# A helical minibinder on the surface of RecG

The surface we are looking at is a patchwork of helix, strand and loop, with aromatic side chains set among charged ones. It belongs to the ATP-dependent DNA helicase RecG from Bacteroidota, and our sequence may be just one domain of that protein.

Here is the target: MVVVSELEFRNFKILLWPLPINIEEFIRGRIVENERIEYKKGWNPGSIYRSICAFANDFEDIGGGYIIIGIEENHGRPVLPPVGVSDEEIDRIQREMIGYNNLIRPVYFPKLSIEEVMGKKVLVIWVFSGDARPYEVPEEIKAKGKN

And here is the starting binder, 77 residues long: MTEEEENRMTLKEAERNGRRDERAVERAMEIAKKYPEKSKEIKEIKELLQQSMATSNYVKSERLHKEIVKRMDEIEQ

Predicted structure:
Amino acid sequence: MVVVSELEFRNFKILLWPLPINIEEFIRGRIVENERIEYKKGWNPGSIYRSICAFANDFEDIGGGYIIIGIEENHGRPVLPPVGVSDEEIDRIQREMIGYNNLIRPVYFPKLSIEEVMGKKVLVIWVFSGDARPYEVPEEIKAKGKN
Amino acid sequence: MTEEEENRMTLKEAERNGRRDERAVERAMEIAKKYPEKSKEIKEIKELLQQSMATSNYVKSERLHKEIVKRMDEIEQ
Repeated sequence: MVVVSELEFRNFKILLWPLPINIEEFIRGRIVENERIEYKKGWNPGSIYRSICAFANDFEDIGGGYIIIGIEENHGRPVLPPVGVSDEEIDRIQREMIGYNNLIRPVYFPKLSIEEVMGKKVLVIWVFSGDARPYEVPEEIKAKGKN
Repeated sequence: MTEEEENRMTLKEAERNGRRDERAVERAMEIAKKYPEKSKEIKEIKELLQQSMATSNYVKSERLHKEIVKRMDEIEQ
């Protein structure tokens, strides 16, 4: 009973956080500047967690950023319609993020949203500027995305 | 106009409230370490935090946050 508390909150770190705005308006650049949005065709934990730490560190003080999985990028612009992410991939990514988020030092909670664009599901990781910079992830996550 | 649309957060409000909720989670984790005998109350706080993080309704978010802080203050009294 008593020992449940801290572990319960650690498993809490991956919660769906609905975007408060229309995702299509977001992608068209009407709401945030392009430097705050990063597009990934698929799930690449090394690359994605480097981006999470970069946005959380926010050395340029832009307010953090957003990573959209399921959309290709061409010359800084999103390629539409999205490639999308399957339901099976979404479930796996959520499970993997629980583990990877626990490796961020100091503690940081990237937020995850499942959105739909042109009939395709995409994942949005939104990253606020962290209060306890600098943030790092272990080398083994970084190595997974290299090849 | 639906209730959710009437009080929908702007992006800046959502970003501010996300940082607010992150700090509340950190405080709740510290309370869980200091007061292990309060596991029921801490579980209820977790459920309120989940609701706060899931809503895009500004009024509901503010109401939930106030209740969360009140409950945490009561544990630490």

Every structure and every change in binding that I describe is computed, not measured. Each trial makes two substitutions in the binder and compares the result with the best design so far, which I call the reference.

## The binder's first and second helices

In trial 1, E15D with M53S produces looser predicted binding than the starting design. One substitution shortens an acid, and the other trades a hydrophobic side chain for a small polar one. Neither design has a reliable placement on the target, so contacts cannot tell us why.

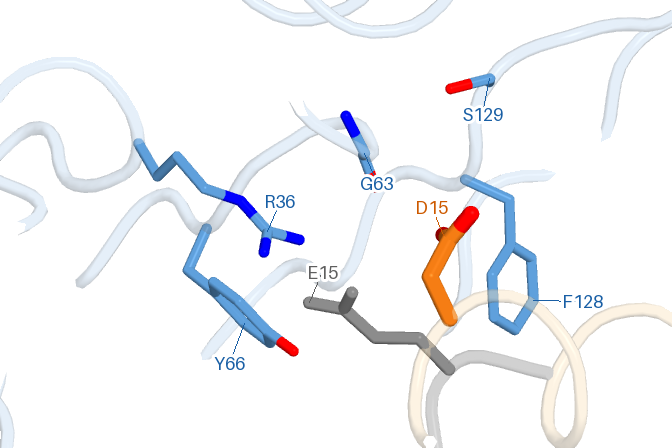
E15D near target Arg36, Tyr66 and Phe128, with the old side chain gray, the new one orange and target residues blue. Throughout, dashed lines are the polar contacts of just the one model drawn; the text follows the consensus of the predictions, so the two can differ.

Under A28V and A54Y, trial 2, the modelled interaction is disfavoured. Both add bulk in place of alanine, and the binder's position remains uncertain.

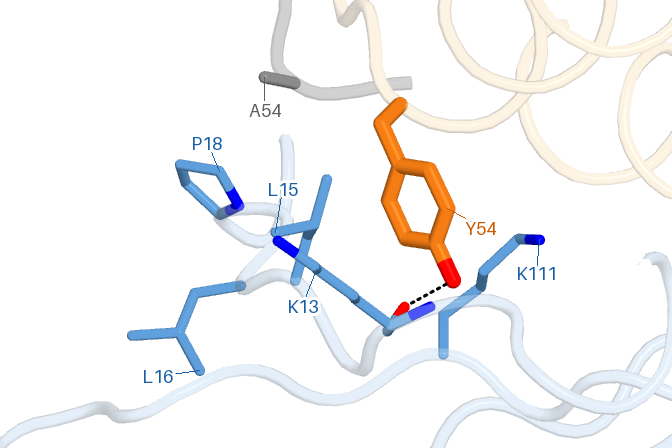
A54Y near target Leu15, Leu16 and Pro18.

If I had to sum up the prediction for trial 3, D21I with Q50L, in a word, it would be worse. Making a polar position hydrophobic on each helix yields no dependable complex.

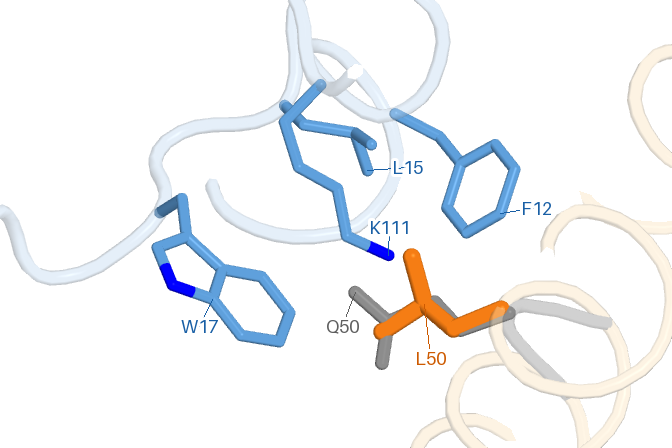
Q50L near target Phe12, Leu15 and Trp17, with the old binder overlaid on the new pose.

Once R8I and S39P are made in trial 4, the binder is expected to grip more loosely. Proline can disturb a helix, but with the placement unresolved, that is only a guess.

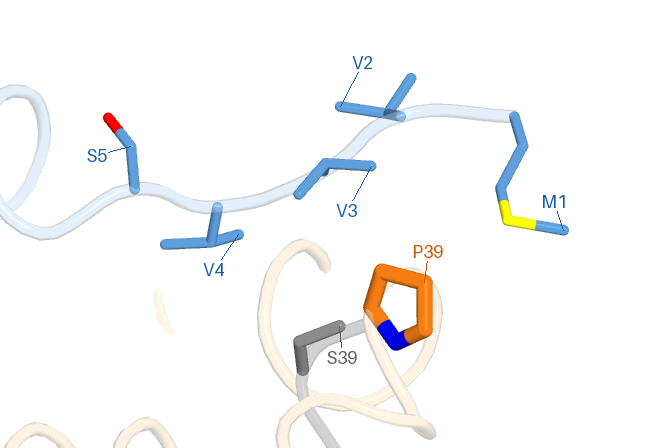
S39P near target Val3, Val4 and Ser5.

A note on trial 5, E15K with A32E: it weakens predicted affinity. One charge is reversed and another added, again with no trustworthy contacts to read.

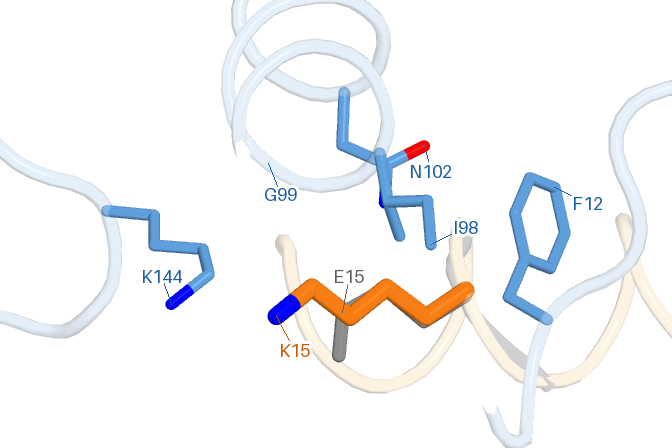
E15K near target Phe12, Ile98 and Asn102, with the old binder overlaid on the new pose.

In the model, trial 6, R8W with E22Y, appears to leave the binder worse at binding. These large aromatic rings do not settle it either, and the starting design remains our reference.

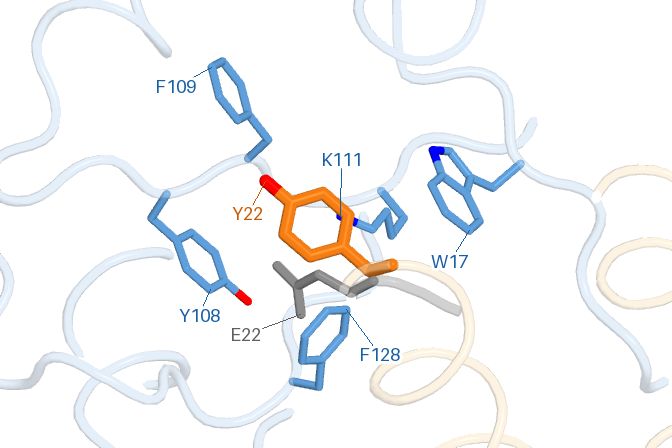
E22Y near target Tyr108, Phe109 and Phe128.

## The first helix and the target's aromatic residues

In trial 7, M9Y with V25L produces far tighter predicted binding, and both substitutions carry forward. We now have a well-defined complex. Binder Leu25 packs against target Phe9 and Phe109, while binder Tyr9 makes no consistent contact. Leucine's longer reach plausibly suits this hydrophobic patch, though we cannot separate its effect from the tyrosine's.

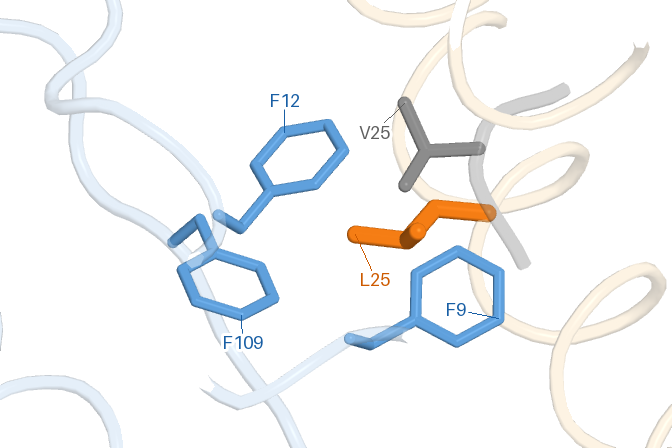
V25L with target Phe9, Phe12 and Phe109.

Under E15A and E22K, trial 8, the computed interaction is strongly disfavoured. In the reference, binder Glu15 forms a salt bridge with target Arg36, hydrogen-bonds to Tyr66 and rests on Trp126, while binder Glu22 lies against target Phe128. The variant has no reliable placement. Alanine cannot supply those polar bonds, but the charge reversal may matter too.

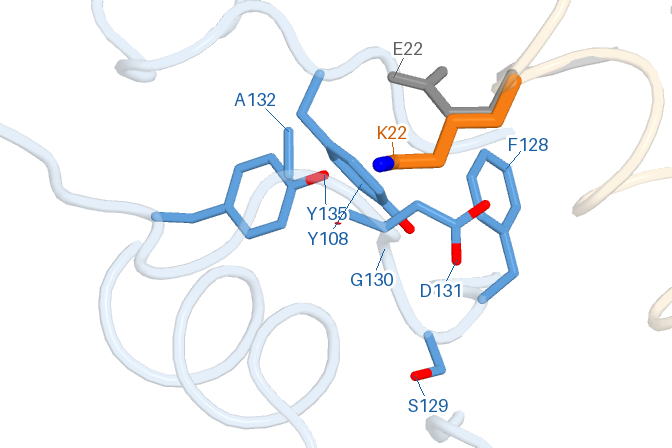
E22K near target Tyr108, Phe128 and Asp131, with the variant overlaid on the earlier pose.

My word for the prediction in trial 9, E4Y with E26F, is worse. Binder Tyr4 keeps the glutamate's contact with target Arg30 and adds Ile31. Binder Phe26 packs on target Val107, which its predecessor only grazed. Elsewhere, binder Lys46 gains a salt bridge to target Glu8, and binder Arg8 loses its hydrogen bond to the backbone of target Arg30. These mixed changes offer no clear explanation.

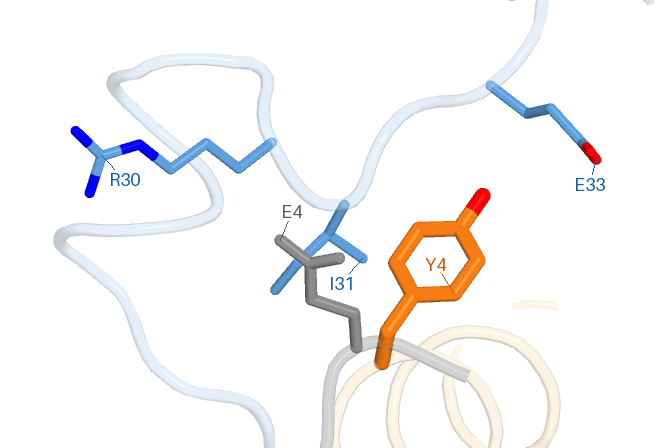
E4Y with target Arg30, Ile31 and Glu33.

With A14K and A28I in place, trial 10, the predicted grip loosens. Binder Ala14 sits against target Trp17 and Pro20; lysine keeps Pro20 but swaps Trp17 for Trp126. Binder Ala28 brushes target Phe9, whereas isoleucine packs on Phe12. Binder Arg19 also slips off target Phe128. I suspect that bulk at one or both positions shifts the helix.

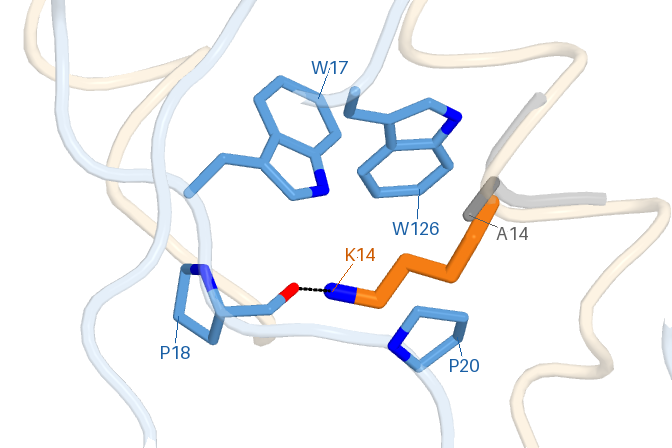
A14K with target Trp17, Pro20 and Trp126.

Note that trial 11, N7D with K33E, leaves predicted affinity about as it is, so we keep the reference. Binder Asp7 retains the asparagine's contact with target Ile21 but drops Ile31, and binder Glu33 gives up the lysine's faint touch on target Ser5. Both positions seem to tolerate an acid.

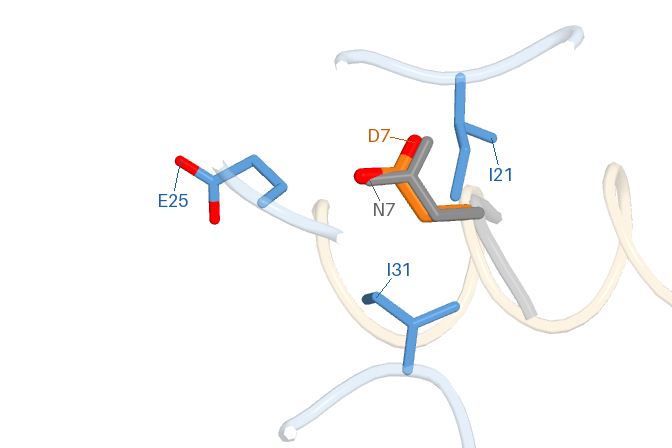
N7D with target Ile21, Glu25 and Ile31.

As modelled, trial 12, E15Q with A28L, leaves the binder far worse at binding, with no dependable placement. Glutamine resembles binder Glu15 in shape but lacks the charge for a salt bridge with target Arg36. Leucine may also crowd the spot where binder Ala28 just reaches target Phe9. Either could be responsible.

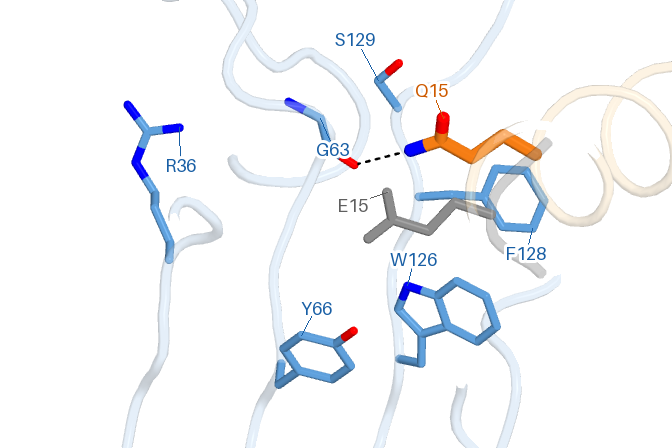
E15Q near target Arg36, Tyr66 and Trp126.

## The target loops around Tyr108 and Phe128

In trial 13, R19Q with E22N produces far tighter predicted binding and gives us a new reference. Binder Gln19 gives up the arginine's salt bridge to target Asp131, though it packs there, stays on Phe128 and keeps the hydrogen bond to the Ser129 backbone. At binder position 22, glutamate lay on target Phe128; asparagine packs on Tyr108 and hydrogen-bonds to the Phe109 backbone. Binder Leu25 and Glu26 also settle against target Val107.

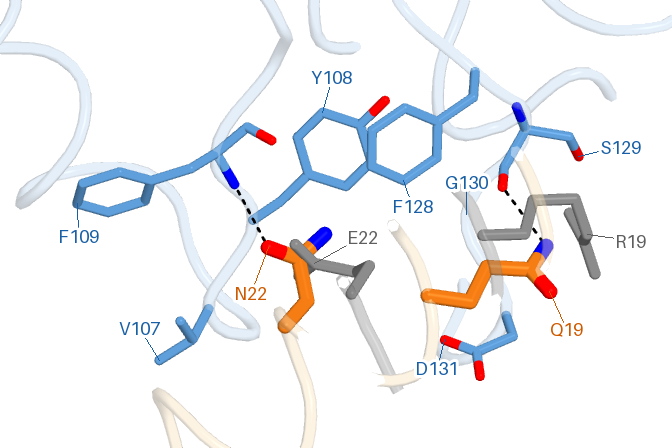
R19Q and E22N with target Tyr108, Phe109, Phe128, Ser129 and Asp131.

Under Q19R and N22Q, trial 14, the predicted interaction is essentially unaffected, and the reference stands. The restored binder Arg19 only skims target Phe128 and Ser129. Binder Gln22 stays on target Tyr108 and moves its backbone hydrogen bond from Phe109 to Val107. This variant differs from the trial 7 design only in having glutamine for glutamate at 22, so the gain in trial 13 probably comes from that position. An amide can donate a hydrogen bond to the backbone, which a carboxylate cannot.

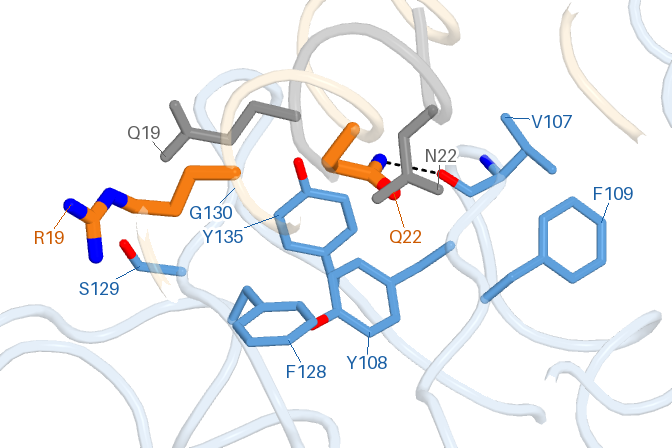
N22Q and Q19R with target Val107, Tyr108, Phe128 and Ser129.

## The binder's connecting loop and helix faces

I would sum up the prediction for trial 15, N7L with P36V, as much worse. In the reference, binder Asn7 lightly touches target Pro20, and the backbone of binder Pro36 hydrogen-bonds to that of target Ser5. The variant has no reliable placement. Proline may hold the loop between the helices in shape, though the leucine could share the blame.

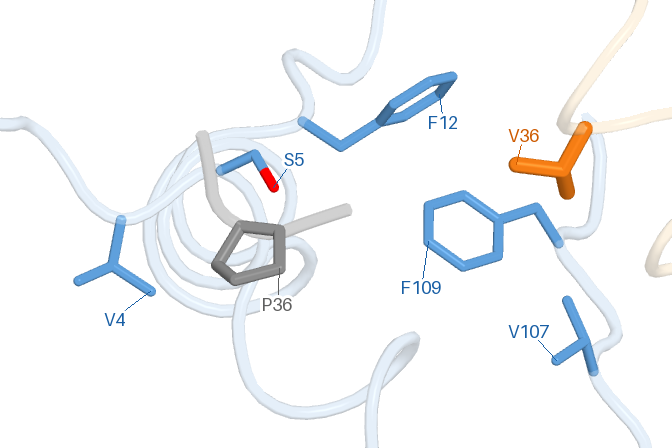
P36V near target Val4 and Ser5, with the variant overlaid on the earlier pose.

Once P36G and A54T are made in trial 16, the expected grip is looser. Binder Gly36 keeps a backbone hydrogen bond to target Ser5, so any cost there may lie in flexibility. Binder Ala54 packs on target Leu15, whereas threonine only grazes Leu16 and Pro18. Farther away, binder Asn22 loses its hold on target Tyr108 and Phe109, although binder Glu4 gains a salt bridge to target Arg30.

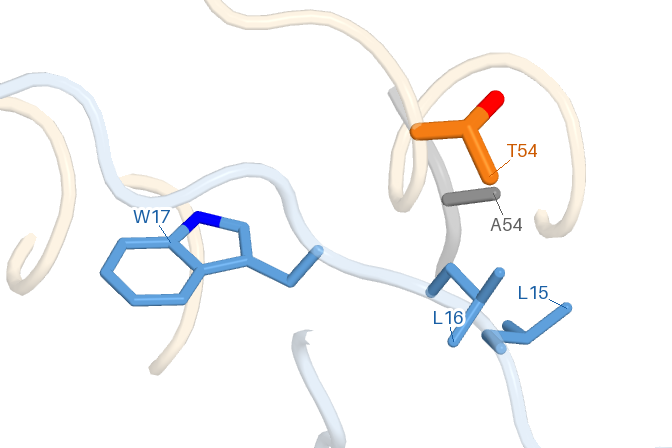
A54T with target Leu15, Leu16 and Trp17.

A note on trial 17, N22D with R23K: it sharply weakens predicted affinity, and the placement becomes uncertain. Aspartate lacks the donor that binder Asn22 presumably offers to the backbone of target Phe109, which fits our amide argument. But lysine may also be a poor stand-in for binder Arg23 in its salt bridge with target Asp131.

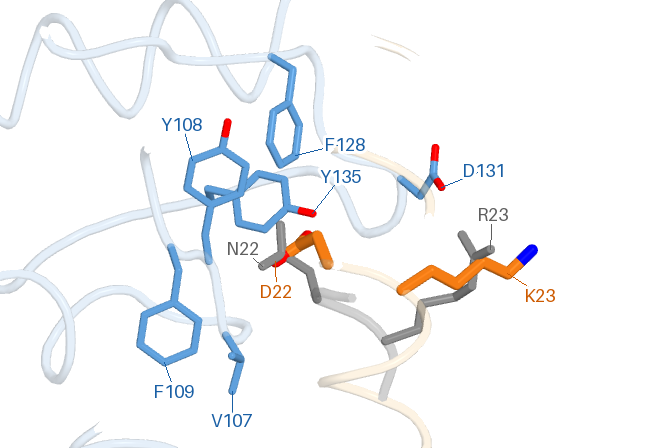
N22D and R23K near target Tyr108, Phe109 and Asp131.

In the model, trial 18, R8E with G18S, appears to leave the binder better at binding, and both substitutions are kept. Binder position 8 has no lasting contact before or after. Binder Gly18 hardly reaches target Lys111 and Phe128, whereas serine packs on Phe128, and binder Asp21 gains a salt bridge to target Lys111. Serine may fill a small gap and steady the helix, though the pair shares the credit.

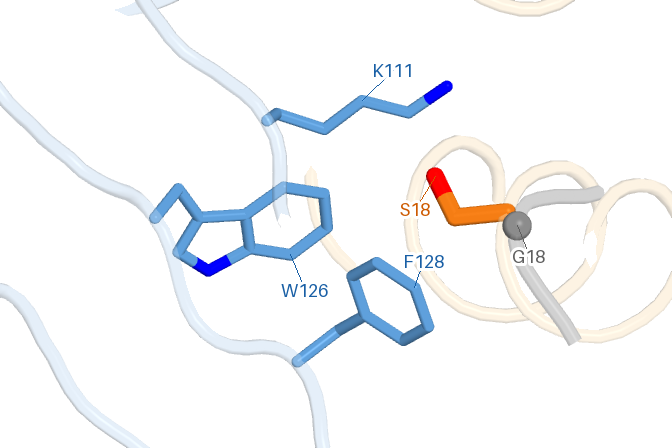
G18S with target Lys111, Trp126 and Phe128.

In trial 19, E4A with A32M produces looser predicted binding. Alanine removes the salt bridge from binder Glu4 to target Arg30. Binder Met32 adds target Val4 to the alanine's packing on Ser5, Glu6 and Phe9, but loses the backbone hydrogen bond to Ser5. The salt bridge from binder Asp21 to target Lys111 goes too. Extra packing seems not to repay the lost polar bonds.

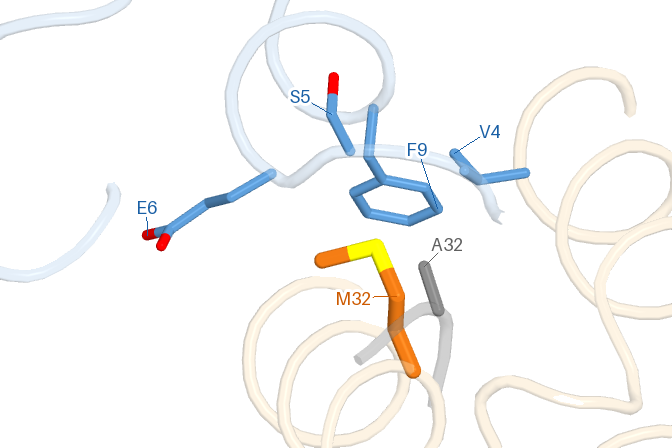
A32M with target Val4, Ser5, Glu6 and Phe9.

## The whole interface

The best design overall is the one from trial 18, carrying R8E, M9Y, G18S, R19Q, E22N and V25L. Its interface is modelled with confidence, and its predicted binding is far better than the start's.

Here is its sequence: MTEEEENEYTLKEAERNSQRDNRALERAMEIAKKYPEKSKEIKEIKELLQQSMATSNYVKSERLHKEIVKRMDEIEQ

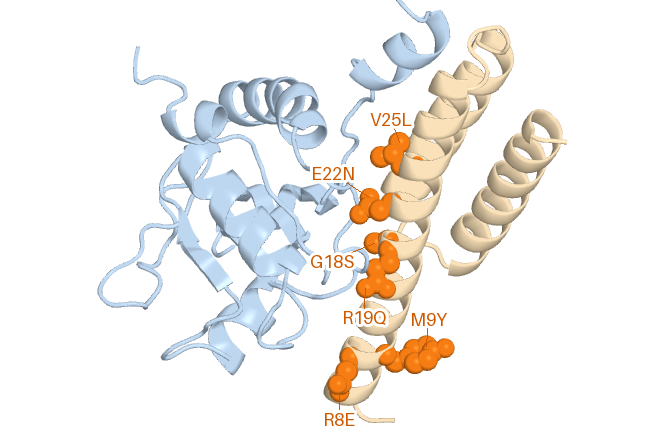
The final complex, with the target pale blue, the binder pale orange and side chains that differ from the start as orange spheres.

So what does this target want? The predictions favour a hydrophobic centre, with binder Leu25 against target Phe9, Phe12, Val107 and Phe109. Binder Met29 adds to that patch, as do Ile42, Leu49 and Met53 from the second helix. Next door, they favour a neutral amide, asparagine or glutamine, at binder position 22, where it can bond to the target's backbone beside Tyr108.

Around that centre, they favour glutamate at binder position 15 and serine at 18, which in the final model lie against target Phe128, and either glutamine or arginine at 19. Salt bridges complete the modelled interface: binder Glu4 to target Arg30, binder Asp21 to target Lys111, binder Arg23 to target Asp131, and binder Lys46 to target Glu8.

Because the substitutions come in pairs, the cautions are tentative. The predictions favour keeping alanine at binder positions 14, 28, 32 and 54, and proline at 36. They argue against adding bulk at those alanines, replacing binder Glu15, or putting a charge at binder position 22.